Scientist: The target is the bacterial peptidoglycan-associated protein, with this sequence: MPTTASAVPARPPAPPSPPAAAARPAAAAPLTDAELFERKSLSELNAEHPLGDVFFDYDQNTLREDARRVLQQDAQWLSRWPKTMIRIDGHCDERGTPEYNLALGDRRAEAVREYLTSLGVRADRVQIRSLGKEAPFCQGSGESCWSQNRRGHFEITRK

The starting minibinder is: QPLSPRAEEAIDIIERLAKRYKNDLEQLKQLANYILKSYAEAGMLDDYEHIYRRYKKLLEELRAQ

Colleague: All the structures and effects we discuss are a model's predictions, plausible but untested by experiment.

Scientist: What does L17E/S38E do to the binder?

Colleague: It is predicted to impair binding severely. L17, on the binder's first helix, rests against target D106, and S38, on the second, against target P98. With both glutamates, the model finds no reliable placement. Repulsion from D106 is a plausible cause, though either mutation could be responsible.

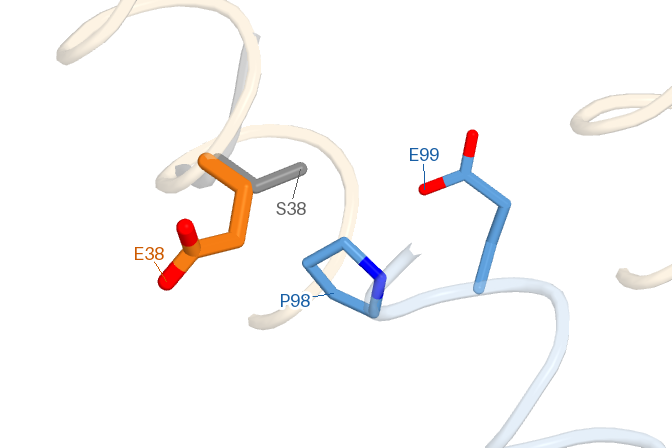
S38E overlaid on the earlier pose near target P98 and E99, with the old side chain gray, the new one orange and target residues blue. Here and below, any dashes link polar atoms that lie close in one sampled model; only those that persist from model to model count as bonds in the text.

Scientist: And Y34D, from the same start?

Colleague: Computed binding drops sharply. The tyrosine lies against target P98, L102 and E134 and hydrogen-bonds to that glutamate, whereas the variant has no convincing pose. Aspartate probably leaves the nonpolar patch uncovered while bringing a negative charge toward E134.

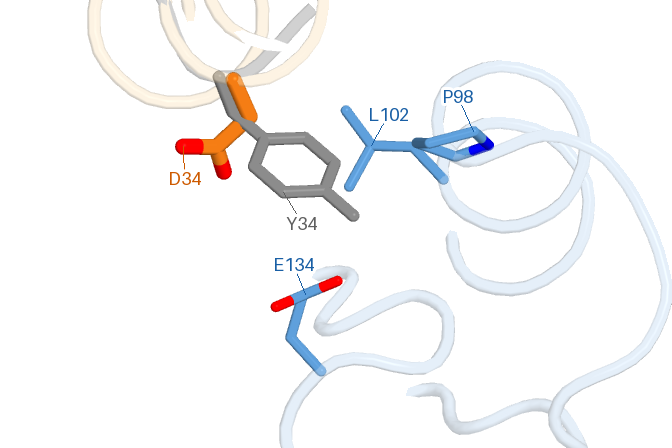
Y34D on the earlier pose, with target P98, L102 and E134.

Scientist: How about Y39K?

Colleague: That variant is far less likely to bind, by the model. Y39 touches target E99 and hydrogen-bonds to it; with lysine, the binder's position becomes uncertain. Lysine could pair with glutamate in principle, but its flexible chain may be a poor substitute for a rigid ring holding a hydroxyl in place.

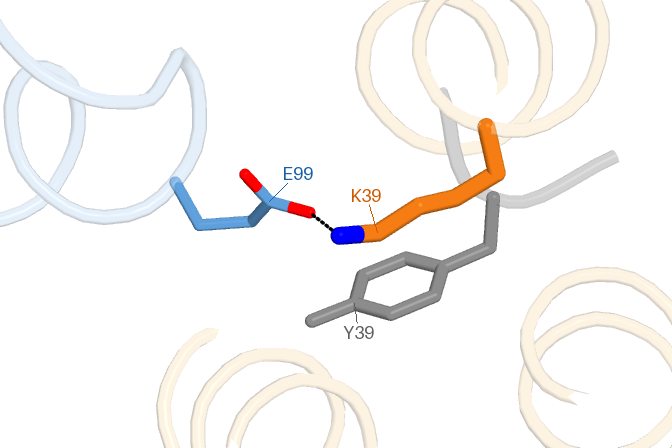
Y39K beside target E99.

Scientist: What happens with Q30R?

Colleague: It is predicted to improve binding greatly. The glutamine has no consistent contact with the target. Arginine forms a salt bridge with target E134 and a hydrogen bond to the backbone of target S130. These apparently outweigh its closeness to the target's positive R129 and the loss of binder Y34's hydrogen bond to E134. This becomes the working design, the basis for further mutations.

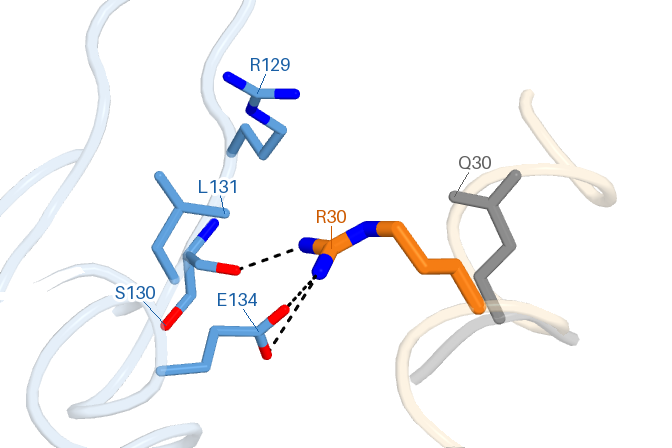
Q30R with target R129, S130, L131 and E134.

Scientist: What does adding I13R do?

Colleague: The result is predicted to bind much worse. I13 sits against target E99 and A103, and with arginine no dependable complex emerges. Despite the nearby acid, a long charged side chain may be hard to fit where the helices meet.

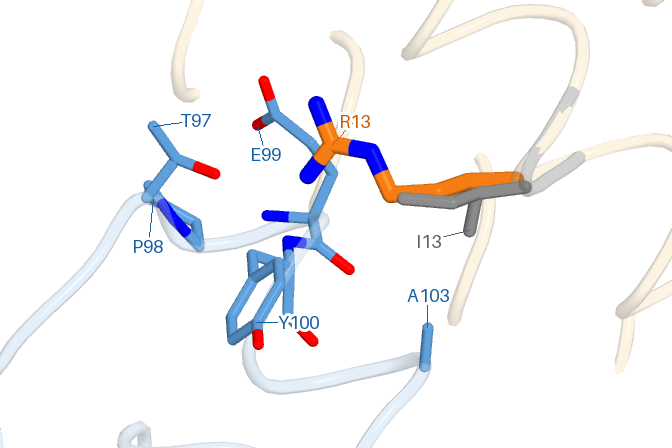
I13R on the earlier pose, near target E99, Y100 and A103.

Scientist: Back at binder position 34, what about Y34A?

Colleague: It is predicted to be strongly deleterious. Alanine only grazes target P98 and E134 and no longer reaches L102. Elsewhere, binder L17 and R20 stop packing against target D106, and R20 loses its salt bridge to target E110. The ring seems to help seat the whole binder.

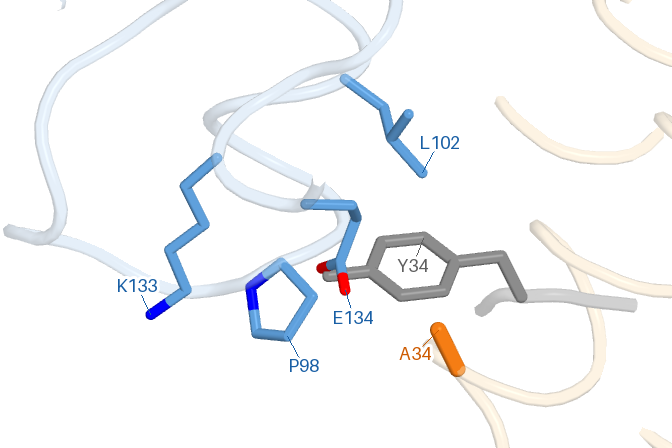
Y34A facing target P98, L102, K133 and E134.

Scientist: How does R20T fare?

Colleague: Computed binding goes down a long way. R20 stretches across target D106, E110 and I128, forming salt bridges with both acids. Threonine still touches I128 and hydrogen-bonds to D106, and binder Y21 gains contact with target R129. That probably cannot replace the charge pairing, even though it removes a positive charge near target R113.

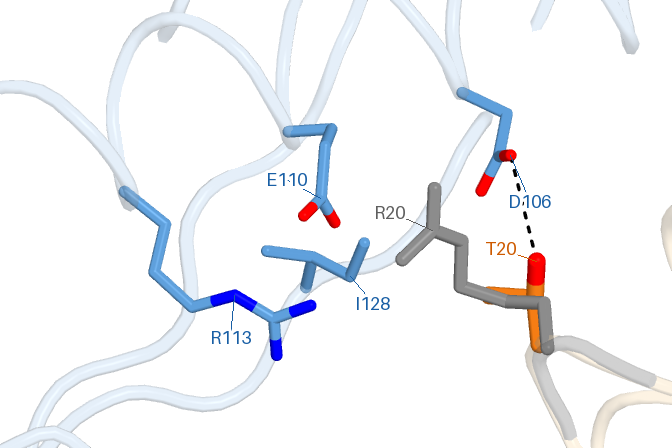
R20T with target D106, E110, R113 and I128.

Scientist: And Q27I, on the second helix?

Colleague: By the model, binding becomes much less likely. In the working design Q27 lies along target R129, but the isoleucine variant cannot be placed with confidence. A branched, nonpolar side chain may be a poor neighbor for that charged strand residue.

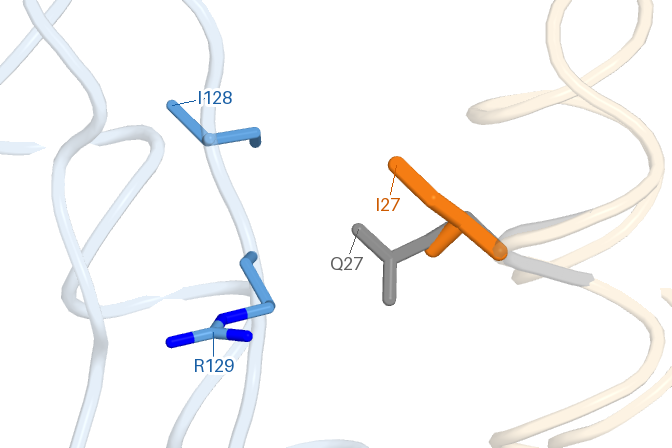
Q27I on the earlier pose, beside target I128 and R129.

Scientist: What comes of R16F/L17T?

Colleague: Together they are predicted to impair binding greatly. Beforehand, binder R16 sits near the like-charged target R107, and L17 touches target D106. Afterward there is no trustworthy pose to read contacts from, so this pair alone cannot tell us which mutation does the damage.

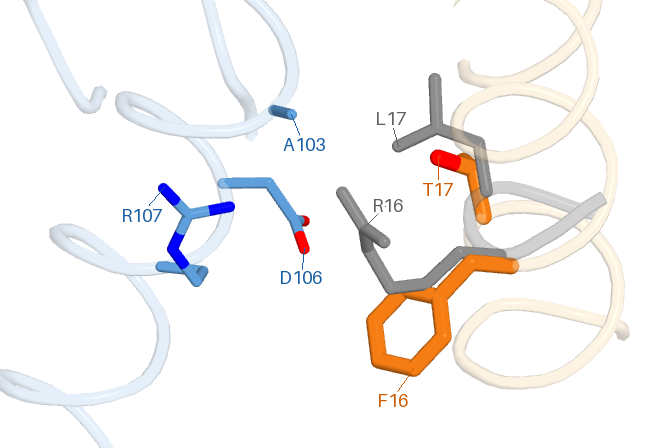
R16F/L17T on the earlier pose, with target A103, D106 and R107.

Scientist: And the pair R20N/L31Q?

Colleague: Computed binding falls steeply, and no clear arrangement remains. Asparagine cannot reproduce R20's salt bridges to target D106 and E110, while glutamine puts a polar group where L31 meets target L102. Either change could account for the loss.

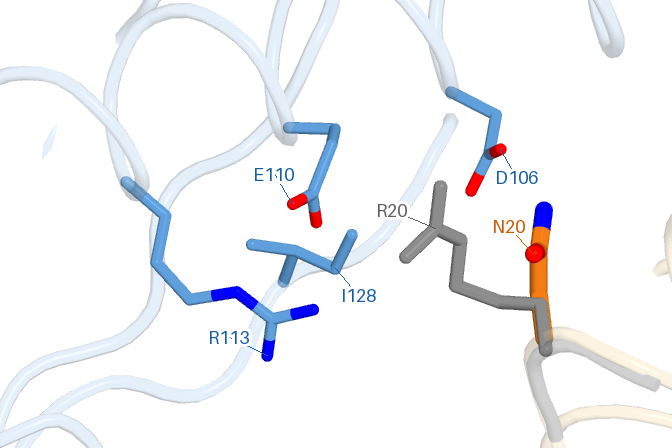
R20N on the earlier pose, near target D106, E110, R113 and I128.

Scientist: What does Q27M give?

Colleague: It gives a variant predicted to bind far worse. Methionine touches target R129 as glutamine does, but binder L17 and R20 lose their packing against target D106, and R20 also against target E110. Glutamine's polar tip may help keep the binder aligned, though the local contact doesn't show how.

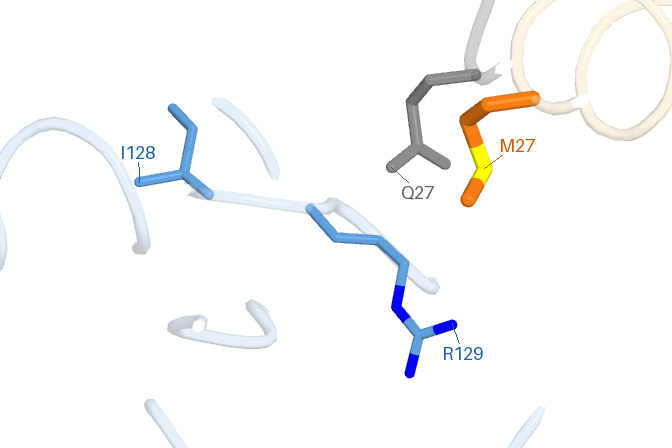
Q27M next to target I128 and R129.

Scientist: What about E9L, early in the first helix?

Colleague: The prediction is strongly deleterious. E9 only brushes target Y100, yet with leucine the model cannot settle on a bound position. So faint a contact doesn't explain the result.

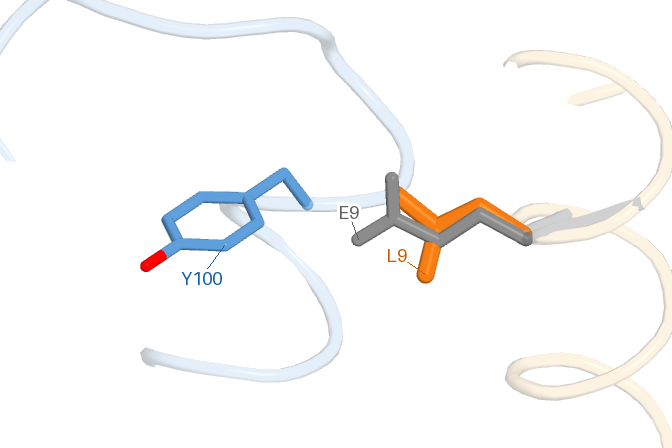
E9L on the earlier pose, beside target Y100.

Scientist: How does Y34F compare with the working design?

Colleague: It is much less likely to bind, according to the model. Phenylalanine keeps the ring's contacts with target P98, L102 and E134. However, binder R30 loses its salt bridge to E134, and binder Q27 its contact with target R129. The hydroxyl may help organize these neighbors, even without a hydrogen bond of its own to E134 in the working design.

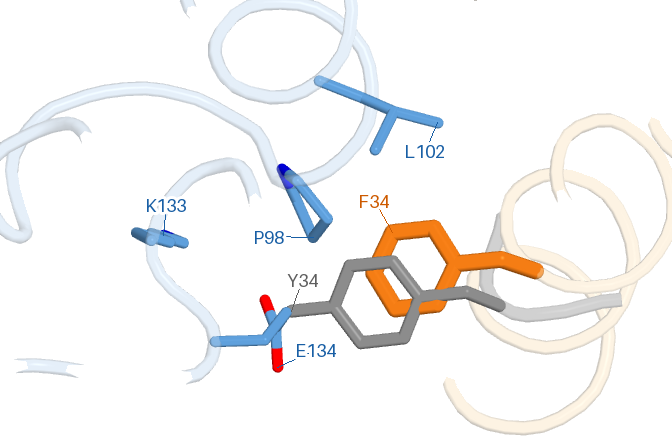
Y34F with target P98, L102, K133 and E134.

Scientist: And A10L?

Colleague: Computed binding goes down sharply. Alanine nestles against target E99, and the leucine variant has no reliable pose. There is probably too little room for a larger side chain, since binder R6, I13, I35 and Y39 also gather around that glutamate.

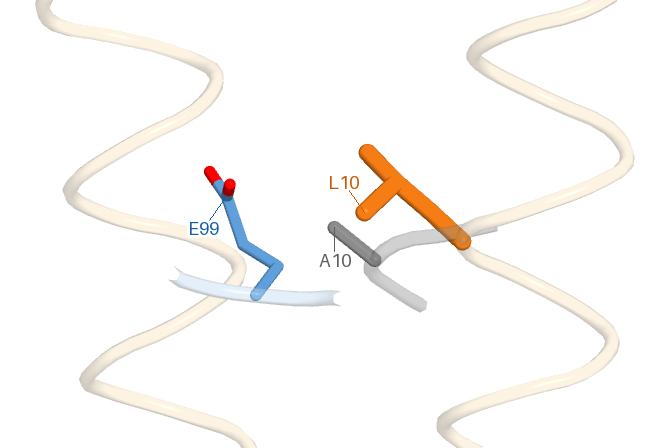
A10L beside target E99.

Scientist: What does R16F do on its own?

Colleague: It is predicted to be beneficial, and it joins Q30R in the working design. A positive charge near target R107 disappears, and the new ring rests against target D106, although binder L17 loses its contact there. Less repulsion and new packing are both plausible reasons. It also points to L17T as the harmful part of R16F/L17T.

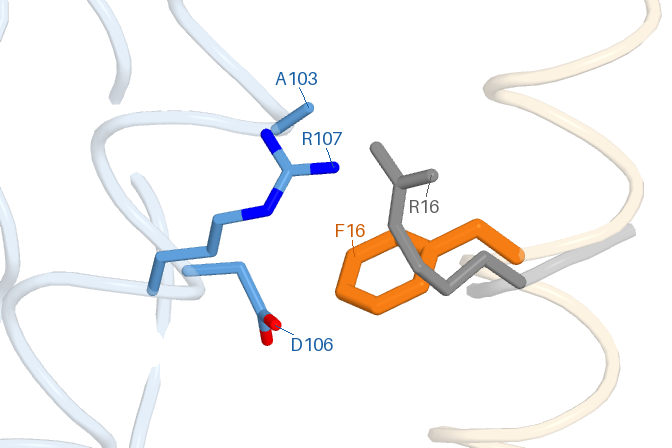
R16F with target A103, D106 and R107.

Scientist: From there, what about Y21F/R30W?

Colleague: That combination is predicted to bind far worse, with no well-defined complex. Phenylalanine lacks the hydroxyl that lets Y21 hydrogen-bond to target D106. Tryptophan replaces the arginine that bonds to the target's S130 backbone and pairs with E134. Losing these polar anchors probably matters, but their shares cannot be separated.

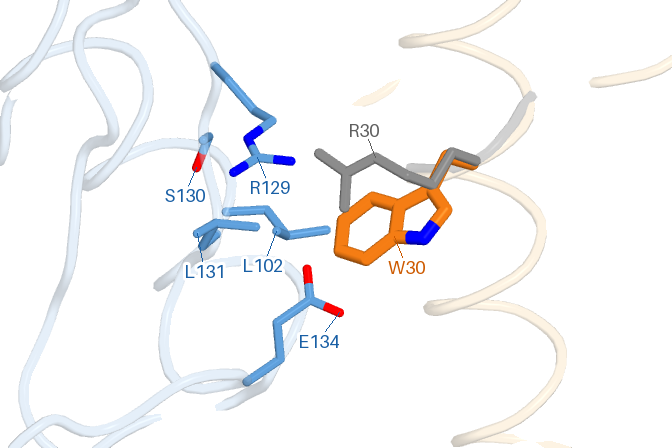
R30W on the earlier pose, near target L102, R129, S130 and E134.

Scientist: What is the effect of Q27N?

Colleague: Computed binding goes down. Glutamine lies against target R129, whereas asparagine only skims it and neighboring I128. The amide is retained on a chain one carbon shorter, so reach seems to matter. With the isoleucine and methionine variants, this suggests the site needs both glutamine's length and its polarity.

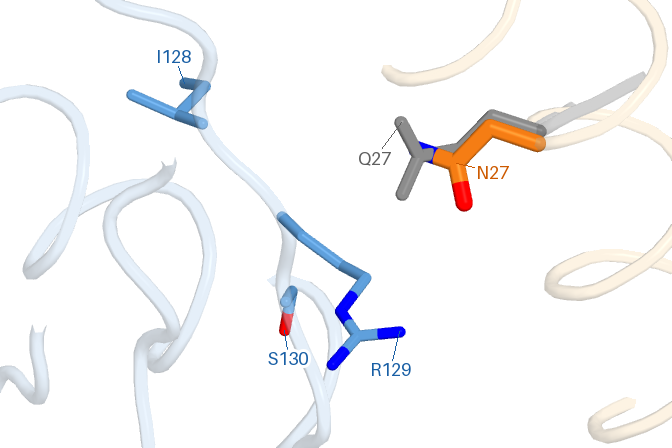
Q27N with target I128, R129 and S130.

Scientist: And I13A/L31M?

Colleague: The pair is predicted to improve binding, and both mutations enter the working design. Alanine keeps the contact with target E99 but gives up A103, while methionine meets target L102 as leucine does. Binder F16 now reaches A103, and binder L17 and Y21 gain packing against target D106. A smaller residue at 13 may let the first helix settle closer, but neither mutation is assessed alone.

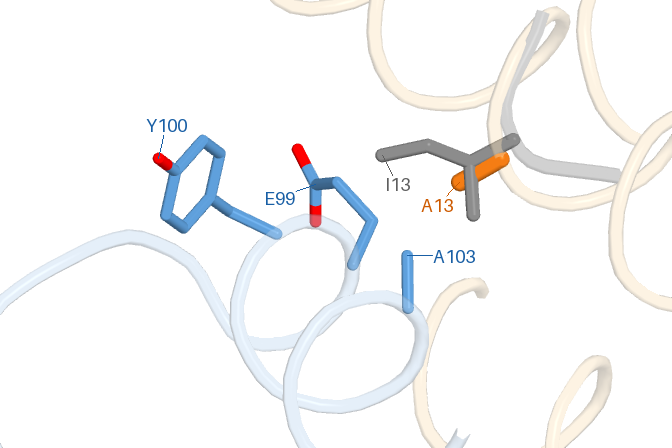
I13A near target E99, Y100 and A103.

Scientist: How does A10N/L17N turn out?

Colleague: It is predicted to be highly deleterious. A10 and L17 fit against target E99 and D106, respectively, and the double asparagine variant has no credible placement. Crowding at 10 or lost nonpolar packing at 17 could be responsible. The working design stays unchanged.

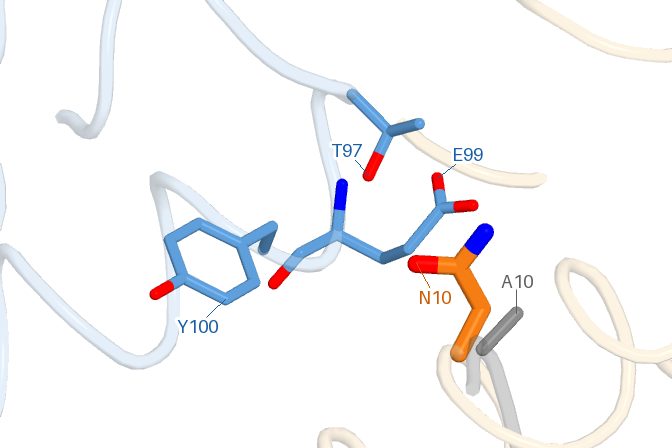
A10N on the earlier pose, with target T97, E99 and Y100.

Scientist: Which design comes out best overall?

Colleague: The one carrying I13A/R16F/Q30R/L31M. It is predicted to bind far better than the start, and its interface is modelled with confidence.

Its sequence is: QPLSPRAEEAIDAIEFLAKRYKNDLEQLKRMANYILKSYAEAGMLDDYEHIYRRYKKLLEELRAQ

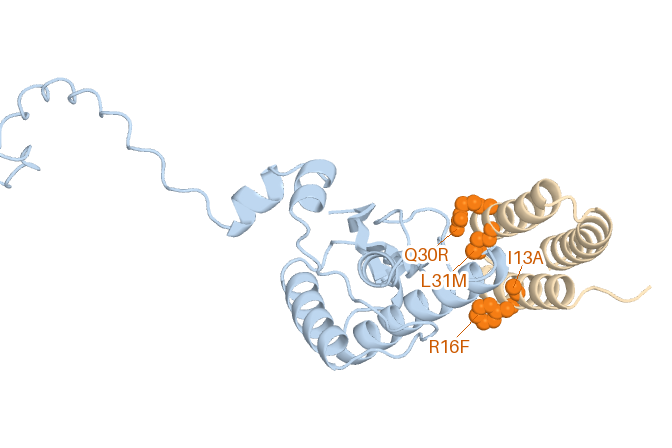
The final complex, with the target pale blue, the binder pale orange and the side chains changed by I13A/R16F/Q30R/L31M as orange spheres.

Scientist: So what does this target want from a binder?

Colleague: The predictions favor two helices that cover the target helix from P98 to E110 and reach the adjoining strand and loop, with partners for the target's acidic residues. Binder R20 pairs with target D106 and E110, and binder Y21 hydrogen-bonds to D106. Binder R30 engages target E134 and the S130 backbone, while binder R6 and Y39 hold target E99.

Between these anchors, the predictions favor a close fit. The binder does best with tyrosine at 34 over target P98 and L102, nonpolar residues at 31 and 35 against L102, and glutamine at 27 beside target R129. On the first helix, they favor alanine at 10, phenylalanine at 16 and leucine at 17. Alanine at 13 is supported in combination with methionine at 31.

The modelled results argue against extra bulk at binder position 10, arginine at 13, leucine at 9, a shorter or nonpolar residue at 27, and shortening R20 or Y34, even by the tyrosine's hydroxyl alone. Positive charge needs careful placement: it is favored at binder positions 20 and 30, where it reaches target acids, but an aromatic ring is preferred at 39 and at 16, next to target R107.